# Side-chain changes in an antibody Fv directed at a FeoA-like protein

The surface covered by this antibody Fv runs across several strands of its target, over the adjoining loops and onto one face of a helix. The target is a ferrous iron transporter FeoA-like domain-containing protein from Mucispirillum, possibly a single domain of it.

Target sequence: MKLSDAVANNTYIISSLSCDNHSDTLRISALGFIPGSKIKLLQSSPYKICVIGSGKIAISDNMADMINVEK

Starting Fv: VH: QVQLLESGAVLARPGTSVKISCKASGFNFLGYTLHWVKQRPGQGLEWIGGNFPGKGYTMYDPKFQGRVTITADTSTSTVFMELSSLRSEDTAVYYCARLGRASFLYWGQGTLVTVSS VL: DIQMTQSPSSLSASVGDRVTITCKASQDIDGFLSWYQQKPEKAPKSLIYYADDLQDGVPSRFSGSGSGTDYTLTISSLQPEDFATYYCLQLWDLPRTFGGGTKVEIK

Structure prediction before any mutation:
């Protein structure tokens, strides 16, 4: 499923990135969104807040649509 | 359909290096991580490391770090593993695998590396 | 590193038997465990992900259970094609670590 559809207070594994171009892949992965990494979604609304590694990151719905996660 | 095609069997002498390959097709190579798994004859599975070609990011089990180099060529959709300073315990089948559905869902056919004195 | 202790290392069973295989993690892995089947001279095949979710095309006689540190693979009625070696893998942390394997042999 897309990270944009994920449920708050759950931990997921990033399964893949589905970006239209390589520059989006580089931008998203530079923030720490790398396939195989754990991601905890703390909040889905009004904007998404994720824990990845030791950091918290706020992300847009457009960015979340490029990140595939699985439980 | 996802395919992972590994390079052919290798016979090598102790103290040398070997480089084996895994050619990927049927998916967006830049969007997934690819991994290498070792299996000695009659033994279990052991994760070596992985590569994310989308960023050129590489991860290793510390046990192999220093002797293993994992690289990728995005123009050929191929991931490589080079193992240096070969020893007899490096005789094994080496699998490439792709992450999917919170597991290693797709596997190559395996590459036999034989290290003989 | 997360240690995965898989037991038993081997077992003998007859067609129709119920078979259980266990993996114990050295720390909580929050259900991020997968199970694989491997036949001689073949690559492993993914059976179960996230502790209890069946991969597509896997027969319903296979099931997974467990949480925290303790996980179980069950084959409810063993079939001739199920004689193989089974492995667990934790996906919670790096390095990725497999259990030692369980060889299921025909009695």
């Amino acid at each position: 499923m897309k990270l944009s559809d994920a449920v708050a207070n759950n931990t997921y594994i990033i399964s893949s990135l589905s970006c239209d171009n390589h520059s989006d892949t580089l931008r998203i992965s530079a923030l720490g969104f790398i396939p195989g990494s754990k991601i905890k979604l703390l909040q889905s609304s009004p904007y998404k807040i994720c824990v990845i590694g030791s950091g918290k990151i706020a992300i847009s719905d457009n960015m979340a649509d490029m990140i595939n996660v699985e439980k | 359909q996802v395919q992972l095609l590994e390079s052919g069997a290798v016979l090598a002498r102790p103290g040398t290096s070997v480089k084996i390959s895994c050619k990927a097709s049927g998916f967006n190579f830049l969007g997934y991580t690819l991994h290498w798994v070792k299996q000695r004859p009659g033994q279990g599975l052991e994760w070596i490391g992985g590569n994310f070609p989308g960023k050129g990011y590489t991860m290793y089990d510390p046990k192999f770090q220093g002797r293993v180099t994992i690289t990728a060529d995005t123009s050929t959709s191929t991931v490589f593993m080079e193992l240096s300073s070969l020893r007899s315990e490096d005789t094994a089948v080496y699998y490439c695998a792709r992450l999917g559905r919170a597991s290693f869902l797709y596997w190559g056919q395996g590459t036999l590396v034989t290290v003989s004195s | 590193d997360i240690q995965m202790t898989q037991s038993p290392s081997s077992l003998s069973a007859s067609v129709g038997d119920r078979v259980t295989i266990t993996c114990k993690a050295s720390q909580d892995i929050d259900g991020f465990l997968s199970w694989y089947q491997q036949k001689p001279e073949k690559a492993p095949k993914s059976l179960i992900y996230y502790a209890d979710d069946l991969q597509d095309g896997v027969p319903s006689r296979f099931s997974g259970s467990g949480s925290g540190t303790d996980y179980t693979l069950t084959i409810s009625s063993l079939q001739p094609e199920d004689f193989a070696t089974y492995y667990c893998l934790q996906l919670w942390d790096l390095p990725r670590t497999f259990g030692g394997g369980t060889k299921v042999e025909i009695k």

All structures and outcomes described here are model predictions, and none comes from experiment. Binder residues carry the prefix HC (heavy chain) or LC (light chain), and unprefixed residues belong to the target. Numbering is sequential along each chain. Each mutant is made from, and compared with, the parent sequence, meaning the best design so far.

## HC K55S

HC K55, in CDR-H2, rests against S29 and A30. Its change to serine is best thought of as a predicted upgrade to binding, and it enters the parent sequence. The serine only grazes L26, S29 and I34, and HC L30 stops packing against H22. The contacts do not explain the gain, although removing a long, charged side chain may lower the cost of desolvation.

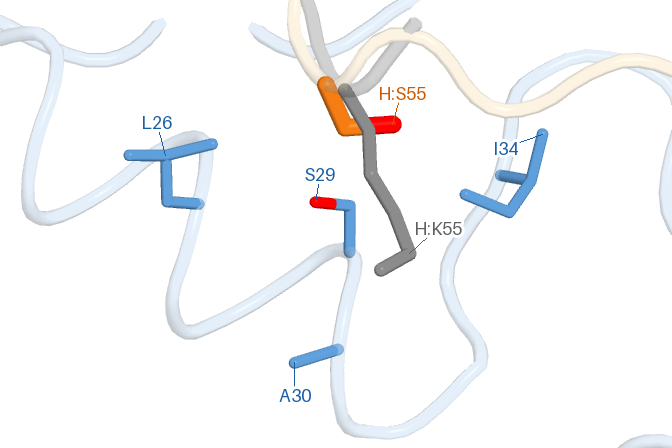
HC K55S, with the old side chain in gray, the new one in orange, and target L26, S29, A30 and I34 in blue. The close-ups each come from a single predicted structure, whose polar contacts are dashed; only those that persist from model to model count as bonds in the text.

## HC F52R and LC Y50N

HC F52, in CDR-H2, covers L17, T25, S29, I34 and P35, while LC Y50, in CDR-L2, lies against K71. What this mutant does to predicted binding is reduce it sharply. No reliable pose emerges. Arginine probably suits the largely nonpolar patch poorly, but the two changes cannot be separated.

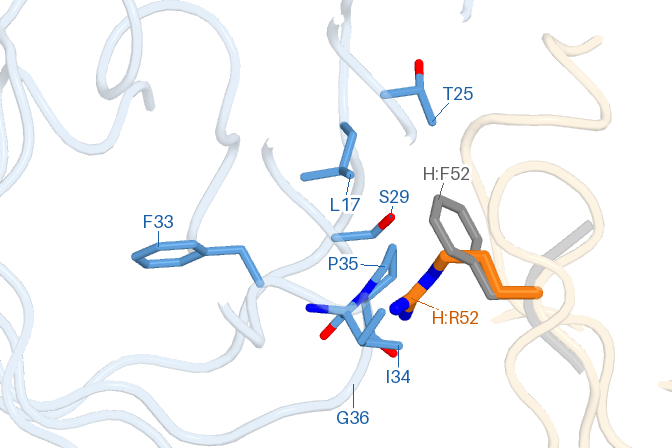
HC F52R, laid onto the parent's pose, with target residues including L17, T25, S29, I34 and P35.

## HC Y32E

HC Y32, in CDR-H1, sits against S16. Once it becomes glutamate, binding is expected to fall far below that of the parent sequence. Glutamate still reaches S16, so the loss may reflect trading a broad ring for a carboxylate with no positive partner.

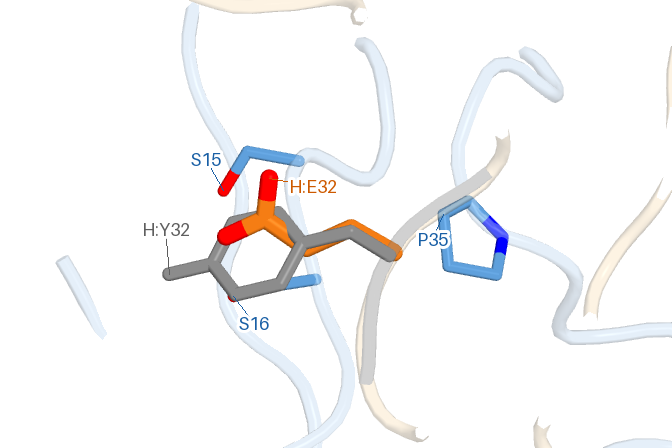
HC Y32E beside target S15, S16 and P35.

## LC D30H and LC R96A

LC D30, in CDR-L1, skims T11, and LC R96, in CDR-L3, hydrogen-bonds to the backbone of G36. The pair amounts to a severe downgrade in modelled binding. The Fv cannot be placed with confidence. Alanine has no side-chain donor for G36, which is a plausible cause, though the histidine may contribute.

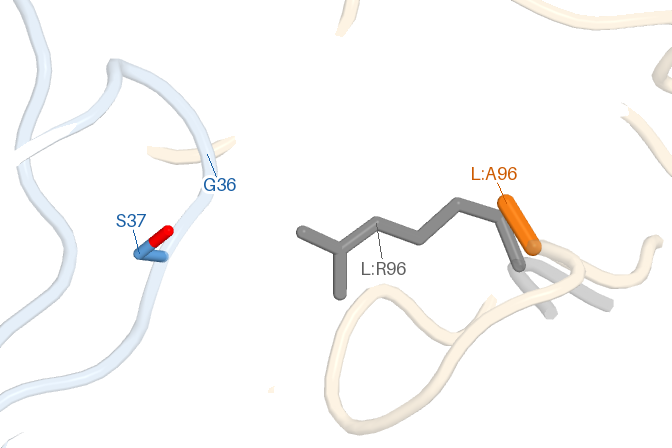
LC R96A near target G36 and S37.

## HC R101K and LC L91T

HC R101, in CDR-H3, lies along E70 and bonds to it through its own backbone, while LC L91, in CDR-L3, brushes I13. The predicted effect of these changes is to reduce binding. Lysine keeps the backbone bond but loses the packing, threonine stays near I13, and HC T33 gains a hydrogen bond to the P35 backbone. Positive charge alone may be no substitute for arginine's flat guanidinium group.

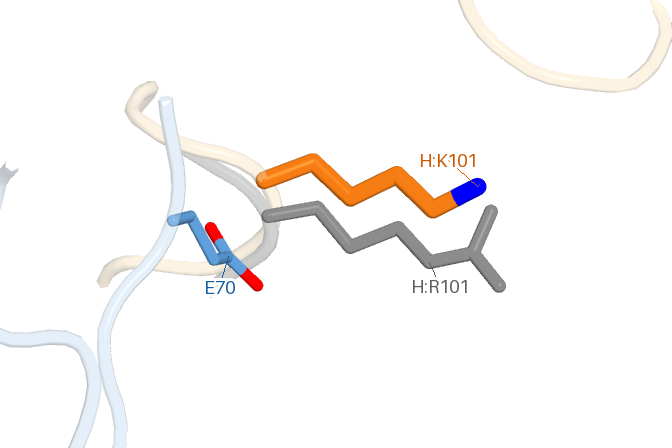
HC R101K next to target E70.

## LC L91W

LC L91 makes only marginal contact with I13. With tryptophan in its place, binding is expected to stay about level with the parent sequence, which is retained. The ring lightly meets I13 and G36, HC Y32 and HC L99 settle against S15, and HC T33 bonds to the P35 backbone. The position apparently tolerates bulk without profiting from it.

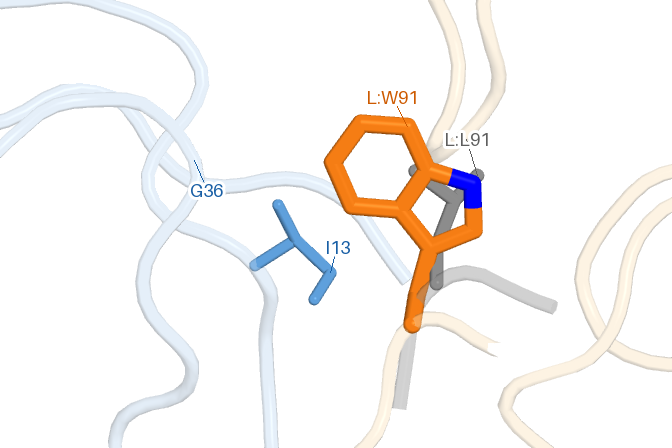
LC L91W with target I13 and G36.

## LC Y50N and LC R96H

These changes replace the ring against K71 and the hydrogen-bond donor to G36. Together they represent a predicted downgrade to binding. Asparagine still lies against K71 and adds a bond to its backbone, but histidine finds no lasting contact. Loss of the G36 bond is the likelier cause, consistent with the mutant carrying LC R96A.

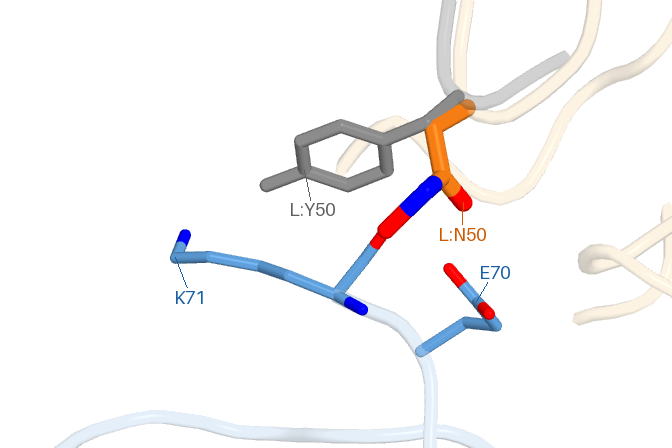
LC Y50N beside target E70 and K71.

## HC G31P and LC Y50W

HC G31, in CDR-H1, forms a main-chain hydrogen bond with L17, and LC Y50 contacts K71. What the mutant does to computed binding is weaken it greatly. Yet the L17 bond survives, tryptophan spreads over I13, E70 and K71, HC T33 bonds to the P35 backbone, and LC F32 reaches K38. These contacts leave the loss unexplained; strain from either change is possible.

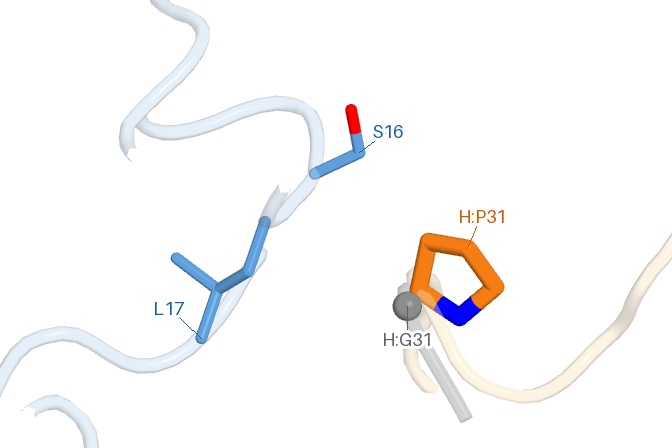
HC G31P alongside target S16 and L17.

## HC A102Y and LC D30H

The backbone of HC A102, in CDR-H3, hydrogen-bonds to E70, while LC D30 scarcely meets T11. Once both changes are made, binding is expected to decrease steeply. The modelled pose is too uncertain to interpret. Tyrosine may be too large here, although LC D30H also appears in an earlier heavy loss.

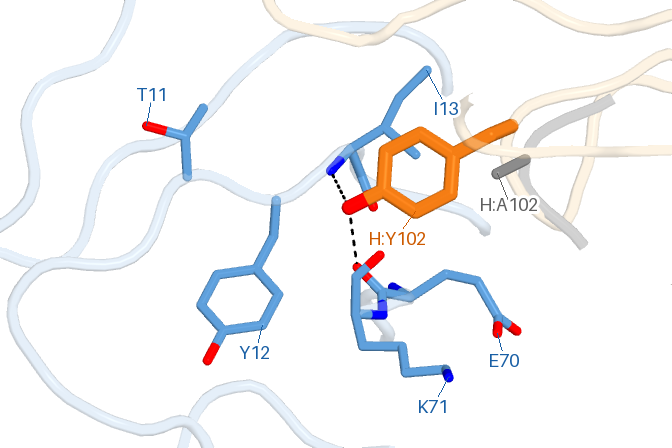
HC A102Y with target T11, Y12, I13, E70 and K71.

## HC A102T and LC L94K

HC A102 holds E70 through its backbone, whereas LC L94, in CDR-L3, has no consistent target contact. Think of this pair as a predicted upgrade to binding; both changes are carried forward. Threonine keeps the E70 bond, packs against K71 and bonds to the K71 backbone. Lysine just reaches S37, and HC T33 gains a bond to the P35 backbone. The contacts point to the small, polar threonine, but neither change is tested alone.

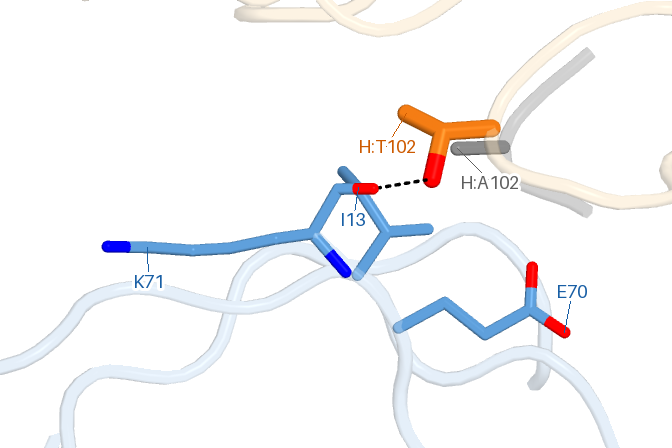
HC A102T among target I13, E70 and K71.

## HC T102K and LC F32L

HC T102 engages E70 and K71, and LC F32, in CDR-L1, spans T11, Y12, I13 and K71. The effect of this mutant is a large reduction in predicted binding. No dependable arrangement of the complex results. Lysine may crowd or repel K71, and leucine may cover the strand less well than a flat ring.

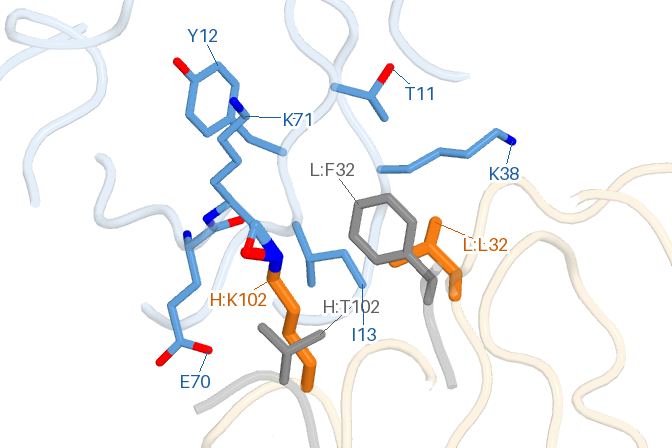
HC T102K and LC F32L with target T11, Y12, I13, K38, E70 and K71.

## HC Y32S and LC D30K

HC Y32 now rests on S15 and S16, and LC D30 remains at the edge of T11. With both replaced, binding is expected to drop far below the parent's. Serine only skims S16 and P35, and lysine has no stable partner. HC N28 gains a bond to the L17 backbone, but the bonds from HC T33 to P35 and HC R101 to E70 disappear. Alongside HC Y32E, this suggests that the ring matters.

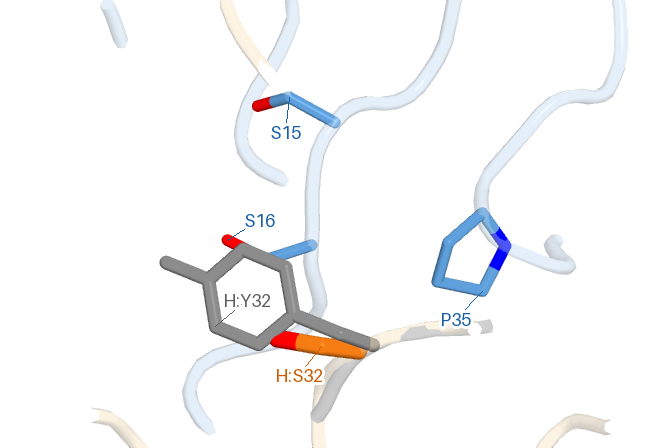
HC Y32S near target S15, S16 and P35.

## HC G54S and HC G100D

HC G54, in CDR-H2, lightly touches H22, T25 and L26 on the helix, and HC G100, in CDR-H3, grazes E70. These changes constitute a major downgrade to predicted binding. Serine packs against T25, aspartate brushes S15, and HC L99 meets G36. The contacts offer no clear cause, but an acid near E70 or lost glycine flexibility could be responsible.

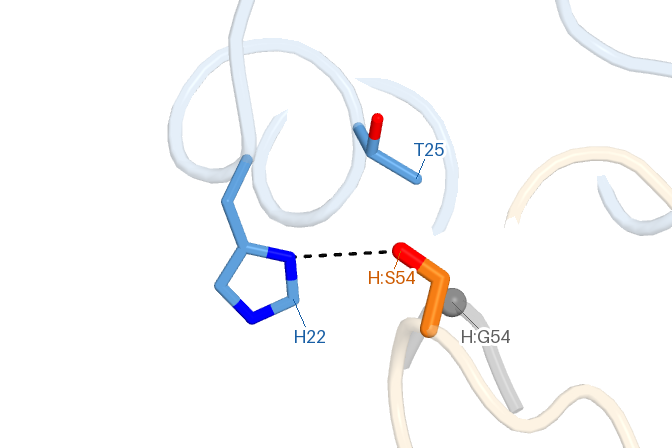
HC G54S facing target H22 and T25.

## HC T33L and HC G54F

HC T33, in CDR-H1, rests on P35 and bonds to its backbone, while HC G54 hardly engages the helix. What this mutant does to modelled binding is improve it, and it becomes the parent sequence. Leucine keeps the P35 packing without the bond, and phenylalanine covers C19, H22, T25 and L26. HC N28 bonds to the S18 backbone, HC L30 meets C19 and HC T102 packs against E70, while HC F52 gives up T25, S29 and I34. Burial of the helix face plausibly outweighs these losses, though leucine may share the credit.

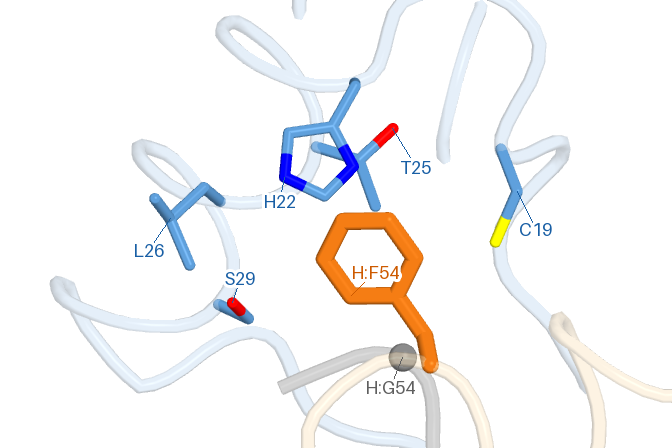
HC G54F with target C19, H22, T25, L26 and S29.

## HC L33F and LC Y50W

HC L33 lies on P35, and LC Y50 on K71. Once both are enlarged, binding is expected to decrease sharply. Phenylalanine adds contact with I34, as does HC F52, and tryptophan adds a bond to the K71 backbone. However, packing is lost between HC T102 and E70, LC F32 and K71, and LC W92 and T11. The extra bulk may displace these neighbours.

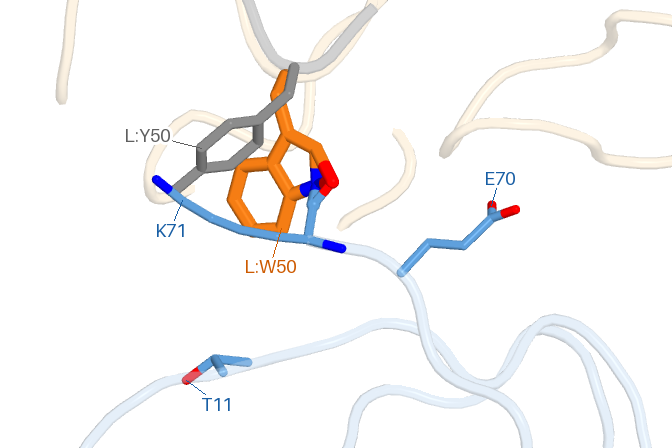
LC Y50W with target T11, E70 and K71.

## HC F54R and LC Y49Q

HC F54 covers C19 and the helix face, and the framework residue LC Y49 just touches K71. The mutant's predicted effect is to reduce binding greatly. Arginine stays against H22, T25 and L26 and hydrogen-bonds to H22 and the C19 backbone, while glutamine makes no persistent contact. HC F52 and HC R101 gain packing, but the bonds from HC N28 to S18 and HC T102 to K71 are lost. The new bonds may not repay partial burial of a charge, and the framework change could also matter.

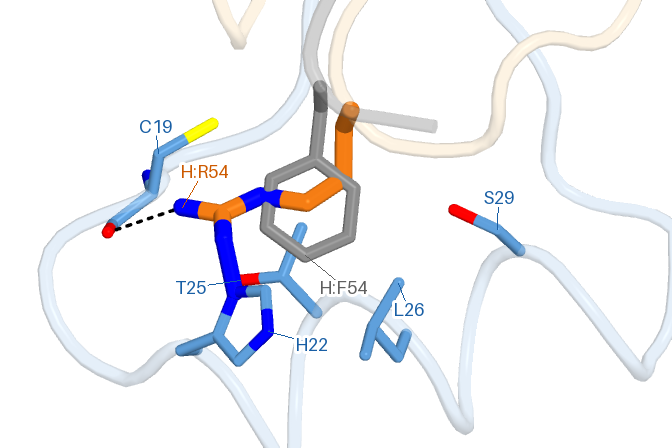
HC F54R beside target C19, H22, T25, L26 and S29.

## What the target asks of a binder

The best design carries HC T33L, HC G54F, HC K55S, HC A102T and LC L94K. It is predicted to bind far better than the starting Fv, with a confidently modelled interface.

Final Fv: VH: QVQLLESGAVLARPGTSVKISCKASGFNFLGYLLHWVKQRPGQGLEWIGGNFPFSGYTMYDPKFQGRVTITADTSTSTVFMELSSLRSEDTAVYYCARLGRTSFLYWGQGTLVTVSS VL: DIQMTQSPSSLSASVGDRVTITCKASQDIDGFLSWYQQKPEKAPKSLIYYADDLQDGVPSRFSGSGSGTDYTLTISSLQPEDFATYYCLQLWDKPRTFGGGTKVEIK

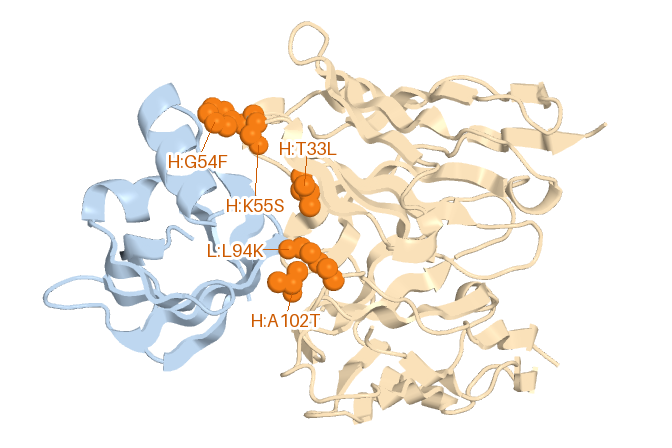
The final complex, with the target in pale blue, the binder in pale orange, and side chains that differ from the start as orange spheres.

At the helix and nearby loops, the predictions favor nonpolar cover: phenylalanine at HC 54 over C19, H22, T25 and L26, HC F52 on L17 and P35, HC L33 on P35, and HC Y57 on I34. A small serine is preferred to lysine at HC 55. Along the strands, they favor aromatic rings, with HC Y32 on S16 and LC F32 across T11 to I13; LC W92, never varied, lies on T11 and K38.

Polar contacts largely address the target's backbone, from HC N28 to S18, HC G31 to L17 and LC R96 to G36. At the C-terminus, the favored arrangement is HC R101 in a salt bridge with E70, a compact threonine at HC 102 bonded to K71, and LC Y50 alongside.

The predictions disfavor charge in place of the rings at HC 32, HC 52 and HC 54, large residues at HC 102, tryptophan at LC 50, and loss of LC R96. Most of these preferences come from paired changes and remain tentative. Added contacts alone are a poor guide, since several mutants gain them while predicted binding falls.